# Designing a nanobody against a Psychrosphaera DUF4019 protein

The target is a DUF4019 domain-containing protein from Psychrosphaera, possibly a single domain of it. Its site spans strands, adjoining loops and a helical edge.

Target: MRTFLYIVALFTALVVNAKQVKAPEASMHWLSIIDNGDYAESWQLADKIFQSQLTIGKWEVALNNARAPLGDVKSRVALGEKAFTSLPGVEDGEYVVLQFKTDFEFKKDAIETLTLTKTDGQWRAIGYFIK

Starting nanobody: QVQLQESGGGLVQPGGSLRLSCTASESLGSILIVGWYRQISGKERELVARIIIILNRTDYSDSVKGRFTITRDNTKNTVYLQMNSLKRGDTAVYYCNADRLRFFPFEDIWGQGTQVTVSS

Backbone model:
Amino acid sequence: MRTFLYIVALFTALVVNAKQVKAPEASMHWLSIIDNGDYAESWQLADKIFQSQLTIGKWEVALNNARAPLGDVKSRVALGEKAFTSLPGVEDGEYVVLQFKTDFEFKKDAIETLTLTKTDGQWRAIGYFIK
Amino acid sequence: QVQLQESGGGLVQPGGSLRLSCTASESLGSILIVGWYRQISGKERELVARIIIILNRTDYSDSVKGRFTITRDNTKNTVYLQMNSLKRGDTAVYYCNADRLRFFPFEDIWGQGTQVTVSS
Repeated sequence: MRTFLYIVALFTALVVNAKQVKAPEASMHWLSIIDNGDYAESWQLADKIFQSQLTIGKWEVALNNARAPLGDVKSRVALGEKAFTSLPGVEDGEYVVLQFKTDFEFKKDAIETLTLTKTDGQWRAIGYFIK
Repeated sequence: QVQLQESGGGLVQPGGSLRLSCTASESLGSILIVGWYRQISGKERELVARIIIILNRTDYSDSVKGRFTITRDNTKNTVYLQMNSLKRGDTAVYYCNADRLRFFPFEDIWGQGTQVTVSS
């Protein structure tokens, strides 16, 4: 009974102490999933707006075509972010566009652009591309 | 649909100057990156210069650094490439490219290209 109470208290303390992840941290987490080749998981964690516009299969093909020729990430440096309350084609809300200068094994000085929206206190991806 | 219109290409002698213009059909405020690329005959298209609009940062390829300058005029929805001290190796078709501020699809926007020829 005491051991169960400690487990429950630890579990509830972890839930209560869970931080709201800020946009830069959420972006790095989501990008790490892609870097590991977990493309289906990246779609599952994306916002419902993203999922409604692009099937999981189309996303996996797009990511493989975009990332496979580049090889592994060698470095990623945040360039900055900008907050928006509106974007074309979506409801007004909370959005952040983040950009990174990224060196891949086979491409240097790429720009990764990630757009996040905040839903129920969580930043989720709604767009990603590499230039 | 956003459209890009390039202008300002032409024939110029070595050491000369040209200014390329890329005009967008809508506000630059919805555009994340504008880049100038070039395709030298027989080669793949390569980055020349870019401006990261939302961060107001510029990048140049090593081959043009110090000779080319990218700038913008938001009131005209136009990005310029000032090309000074032109060399025969700068002969190429120059393309304007833009990436949109939108959540998707994954698309970018290319102009039709403008020829720059550096020749005596």

Numbering runs sequentially along each chain, not by an antibody scheme. All structures and effects are predictions and may not reflect real binding. Mutations are always in the binder, and the partners named for them are target residues.

## Round 1

Problem: CDR2's I52 only grazes target L79, Q99 and I111. Does I52->L weaken or strengthen the grip?

Solution: It greatly strengthens the predicted grip and becomes the current lead. Leucine packs against Q99 and I111, probably because branching farther from the backbone fits better here.

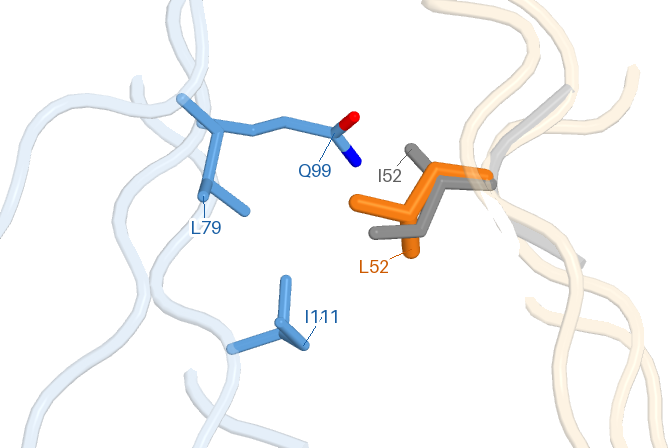
I52->L by target L79, Q99 and I111, with the old side chain gray, the new orange and target residues blue. These views use one predicted model apiece and draw its polar contacts as dashes; the text follows the consensus of the predictions, so the two can differ.

## Round 2

Problem: R50 hydrogen-bonds to target D109's backbone and rests on I111, as does L52. F103 contacts L87, V90, T115 and I126, and D108 pairs with K131. How does R50->G/L52->S/F103->I/D108->E affect the bound state?

Solution: The modelled complex is severely destabilised. Serine hydrogen-bonds to Q99 and isoleucine still packs, but glycine and glutamate find no lasting partner. Several losses may share the blame.

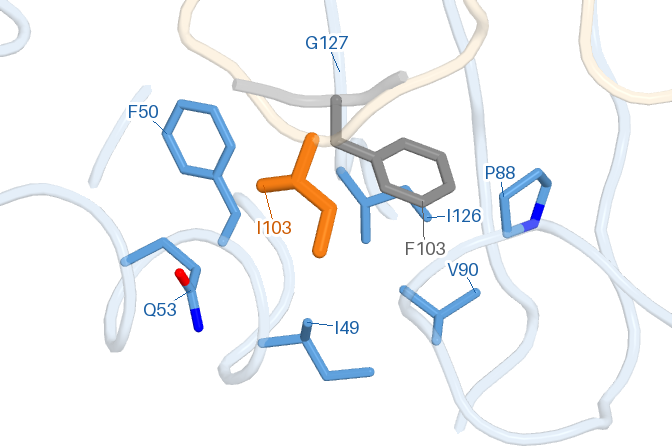
F103->I among target I49, Q53, V90 and I126.

## Round 3

Problem: I33 and L52 lean on target I111, R57 hydrogen-bonds to L79's backbone, and F104 touches L54. With I33->N/L52->F/R57->E/F104->W, would binding get stronger?

Solution: No, predicted binding weakens sharply. Asparagine bonds to Q99, phenylalanine adds L79 and tryptophan reaches W59, while glutamate loses hold. New contacts alone evidently guarantee little.

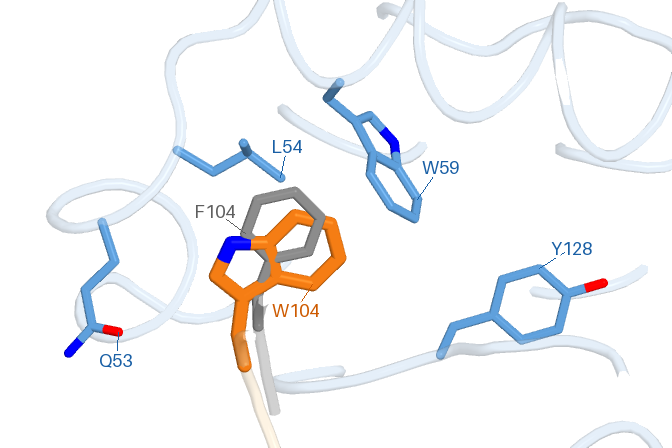
F104->W beside target L54 and W59.

## Round 4

Problem: L32 touches target T113, I54 covers F84, V97 and Q99, R57 holds L79, and L101 meets L87. Does L32->A/I54->L/R57->K/L101->W loosen or tighten the grip?

Solution: It loosens the predicted grip. Tryptophan adds P88 and T115, and alanine shifts to F129, but position 54 loses Q99 and lysine lacks the backbone bond. No single cause is isolated.

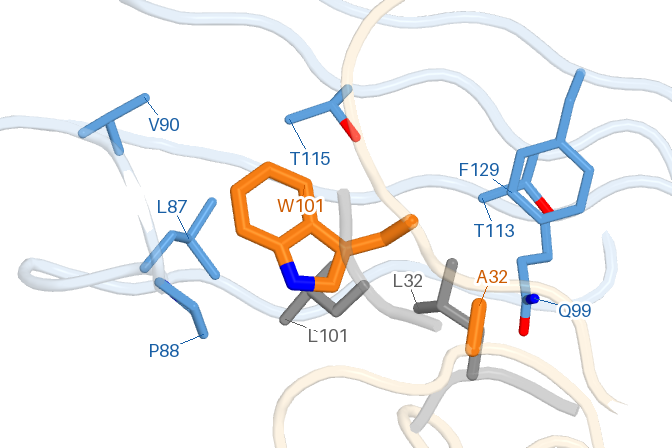
L101->W/L32->A near target L87, P88, T113 and F129.

## Round 5

Problem: CDR3's P105 has no lasting partner. What does P105->F do to the bound state?

Solution: The computed stability is essentially unaltered, so the current lead stays. The ring also finds no steady partner, suggesting that this loop shape leaves it little to pack against.

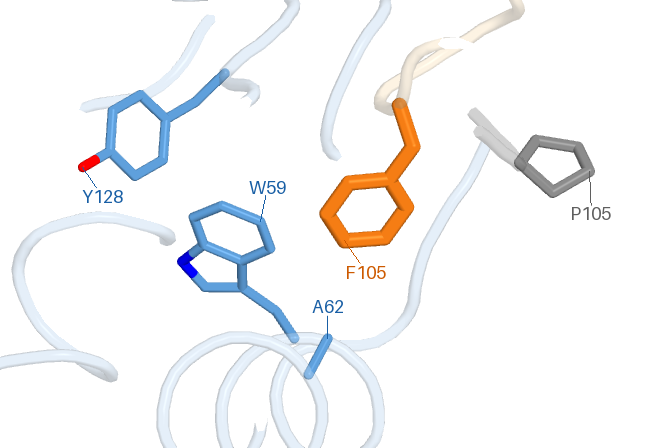
P105->F near target W59, A62 and Y128, with the old binder laid onto the new pose.

## Round 6

Problem: L32 touches target T113, L101 meets L87, F103 occupies the V90 and I126 patch, and F106 lies on Y128 and F129. Would L32->Y/L101->A/F103->R/F106->M improve binding?

Solution: No, it is predicted to be far weaker. Tyrosine, alanine and methionine all touch F129, but arginine makes no stable contact. Vacating that largely nonpolar patch plausibly contributes.

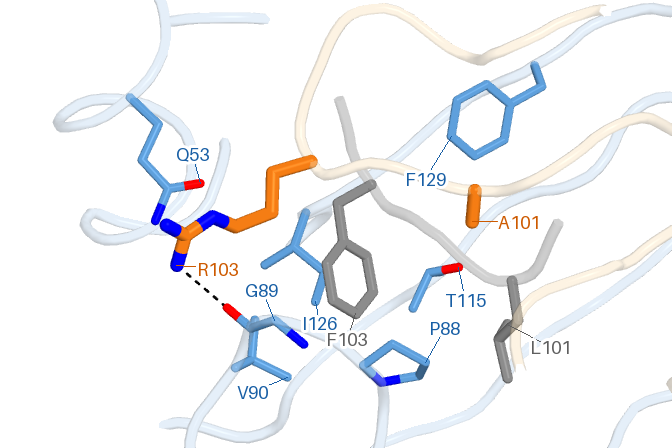
F103->R/L101->A near target V90, I126 and F129.

## Round 7

Problem: L32 contacts target T113, R50 and R57 bond to the target's backbone, and D108 pairs with K131. Does L32->Y/R50->A/R57->E/D108->Y weaken or strengthen the grip?

Solution: It greatly weakens the modelled grip. The binder shifts, with Y32 on V97 and F129, and Y108 bonding to I130's backbone. These probably cannot replace the lost polar anchors.

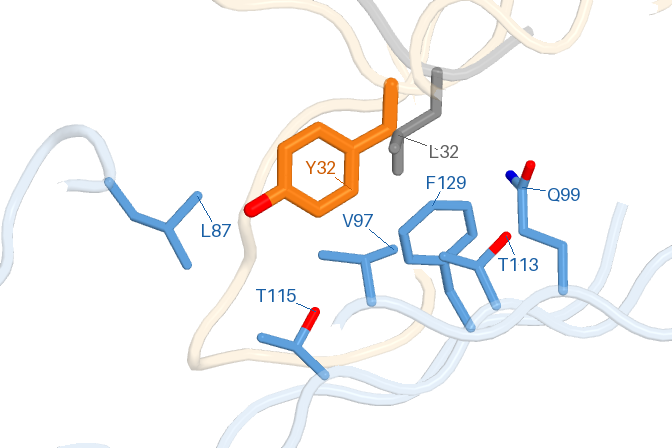
L32->Y near target V97, T113 and F129.

## Round 8

Problem: CDR2's I54 lies against target F84, V97 and Q99. How would you characterise the impact of I54->D?

Solution: The predicted bound state is strongly destabilised. Aspartate forms a salt bridge with K82, but the original packing disappears and the binder moves. An exposed ion pair seems a poor trade for hydrophobic burial.

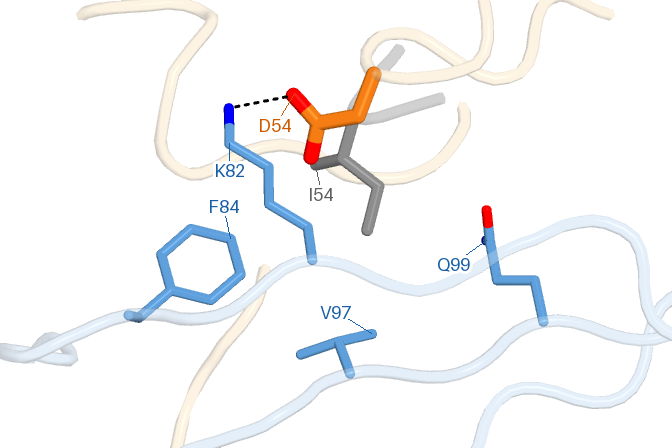
I54->D beside target K82, F84, V97 and Q99.

## Round 9

Problem: G29 and S30 in CDR1 and P105 in CDR3 lack steady partners, while F104 touches target L54. With G29->S/S30->N/F104->P/P105->F, would binding get stronger?

Solution: Yes, predicted binding strengthens, and all four mutations enter the current lead. P104 nestles against F50, Q53 and L54 and makes a backbone-to-backbone hydrogen bond with Y128. F105 now reaches L54, W59 and A62. N30 meets P88, while S29 stays free.

Since P105->F alone changed little, the relocated proline may reshape the loop and aim the ring, although CDR1 could also contribute.

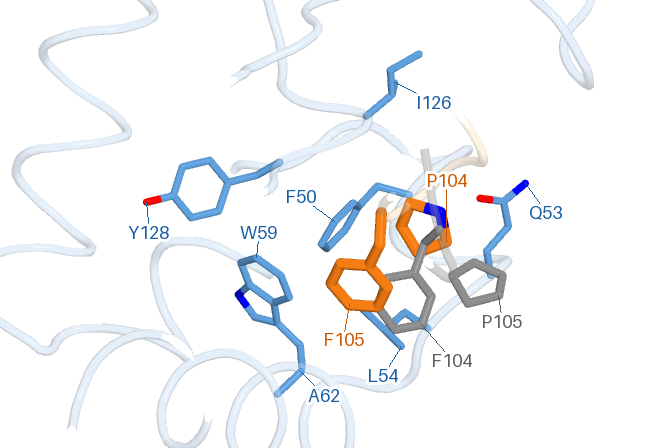
F104->P/P105->F by target F50, L54, W59, A62 and Y128.

## Round 10

Problem: CDR3's N97 hydrogen-bonds to target K131. Does N97->F loosen or tighten the grip?

Solution: It loosens the computed grip. The ring packs against K131 but cannot replace the hydrogen bond, which the lysine's charged tip probably prefers.

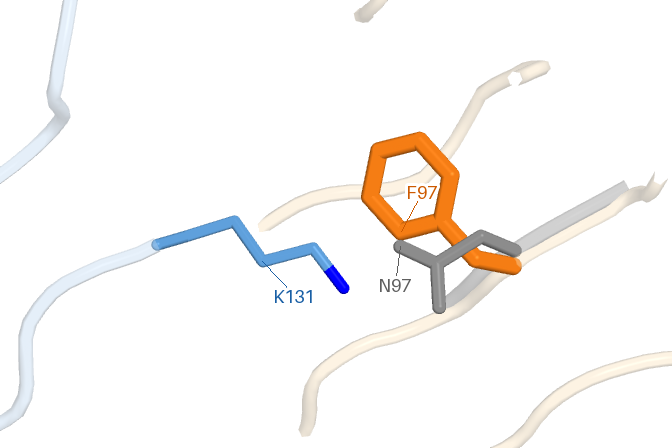
N97->F beside target K131.

## Round 11

Problem: CDR3's L101 lightly brushes target L87, P88, V97, T115 and F129. What does L101->K do to the bound state?

Solution: The modelled complex becomes much less stable. Lysine only skims F84, L87 and P88. Even with such light contact, a charge may be costly in these nonpolar surroundings.

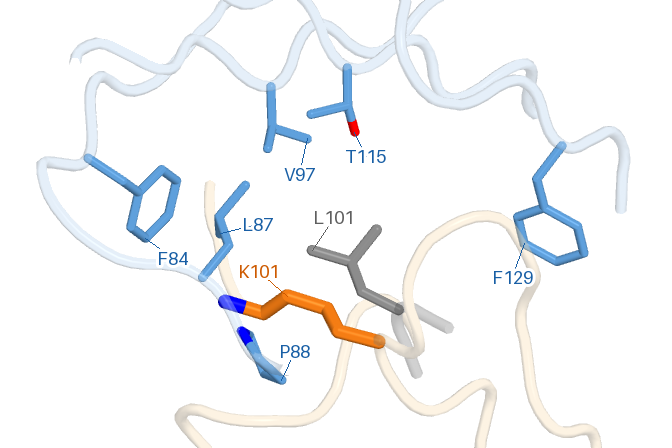
L101->K near target F84, L87 and P88.

## Round 12

Problem: R50 holds target D109 and I111, L52 touches I111, L55 covers L79 to E81 and Q99, and F103 sits by V90. Would R50->Q/L52->D/L55->F/F103->Y improve binding?

Solution: No, expected binding falls steeply. Tyrosine bonds to T115 and, through its backbone, P88. Aspartate bonds to Q99, and phenylalanine reaches K82 and V97. However, I111 loses its cover and binder D59 its salt bridge to K101, which may outweigh those gains.

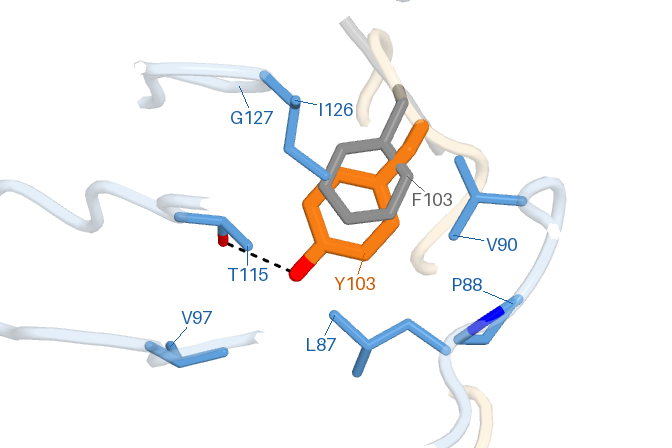
F103->Y among target L87, P88, V90 and T115.

## Round 13

Problem: CDR2's R50 bonds to target D109's backbone and packs against I111, close to the similarly charged K101. Does R50->K weaken or strengthen the grip?

Solution: It weakens the predicted grip. Lysine keeps both contacts and avoids K101, so these do not explain the result. Elsewhere, binder D59 nears the like charge of D109, and binder Y37 leaves K131.

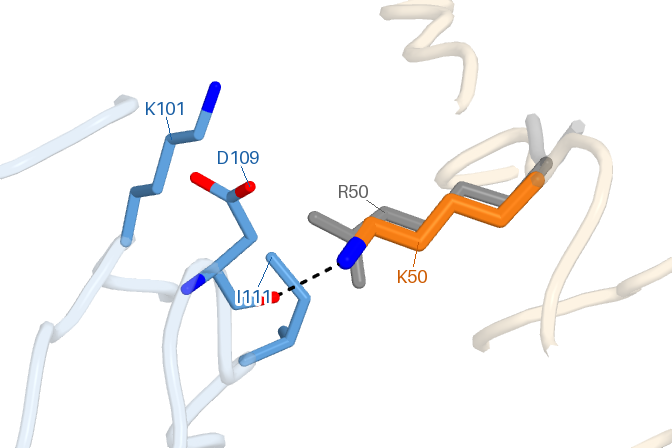
R50->K near target K101, D109 and I111.

## Round 14

Problem: CDR3's R100 has no lasting target contact. How does R100->K affect the bound state?

Solution: Predicted stability is about the same, and the current lead is kept. Lysine also stays clear of the target, which presumably makes the swap harmless.

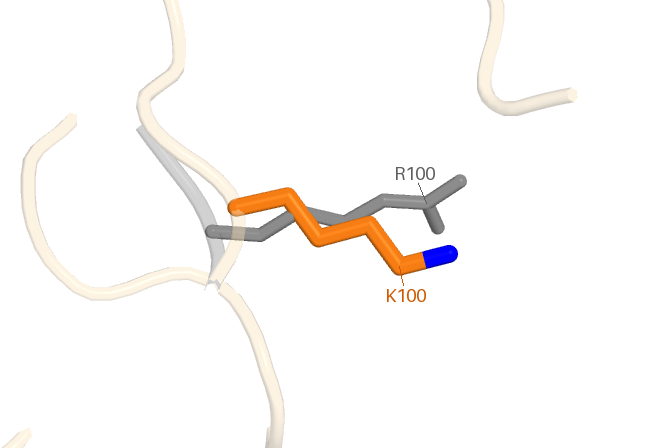
R100->K, with no target residue near enough to draw.

## Round 15

Problem: CDR2's L52 rests on target I111. With L52->F, would binding get stronger?

Solution: No, it is predicted to weaken greatly. The ring keeps I111 and adds L79, so the contacts offer no clear cause. It may be too bulky for a space that suits leucine.

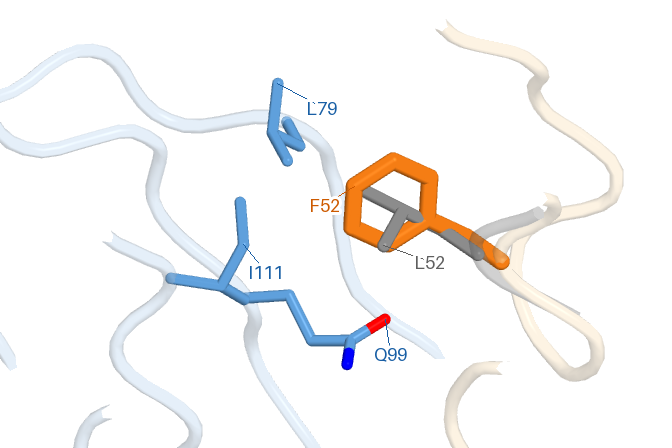
L52->F by target L79, Q99 and I111.

## Round 16

Problem: CDR3's D99 packs against target F129 and K131 and forms a salt bridge with the latter. Does D99->R loosen or tighten the grip?

Solution: It greatly loosens the predicted grip. No reliable binding arrangement emerges, so new contacts are unknown. Replacing attraction to K131 with repulsion is the likely cause.

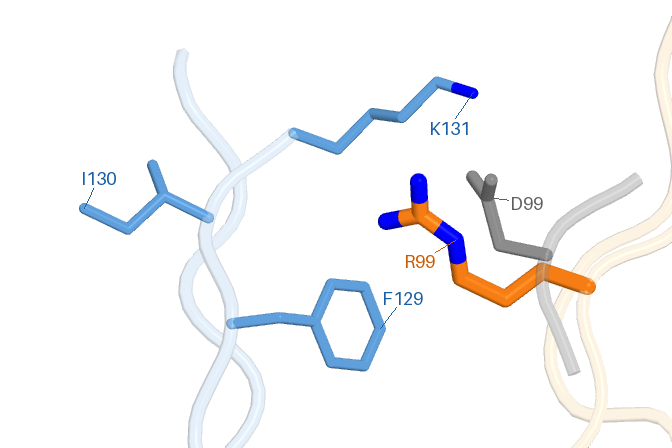
D99->R near target F129, I130 and K131.

## What the predictions favor

The best design comes from round 9 and carries G29->S/S30->N/I52->L/F104->P/P105->F. Its interface is confidently modelled, and its predicted binding far exceeds that of the start.

Final nanobody: QVQLQESGGGLVQPGGSLRLSCTASESLSNILIVGWYRQISGKERELVARILIILNRTDYSDSVKGRFTITRDNTKNTVYLQMNSLKRGDTAVYYCNADRLRFPFFEDIWGQGTQVTVSS

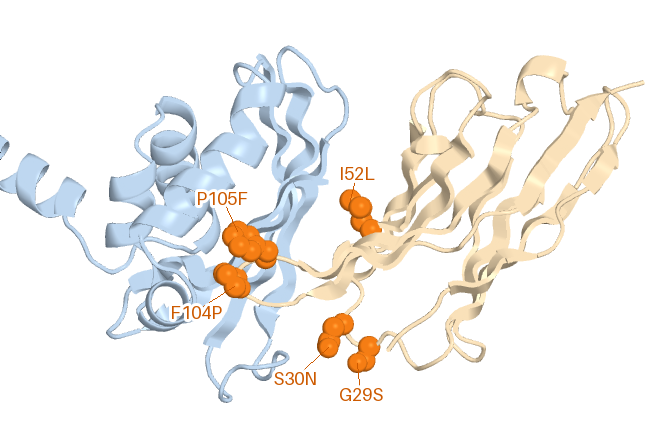
The final complex, with the target pale blue, the binder pale orange and side chains that differ from the start as orange spheres.

On the target's strands, the predictions favor well-fitted aliphatic side chains: binder L52 against I111, and I54 against V97. Beside them, arginine at binder position 50 is preferred even to lysine.

In CDR3, they favor a nonpolar residue at 101 and keeping F103 against target V90 and I126. Binder P104 and F105, introduced together, cover the helical edge. Target K131 wants polar and acidic partners, supplied by binder N97, D99 and D108.

The predictions argue against charge at binder positions 54 and 101, a ring at 52 or 97, and positive charge at 99. An added contact seldom seems to repay the loss of good packing or an established polar anchor.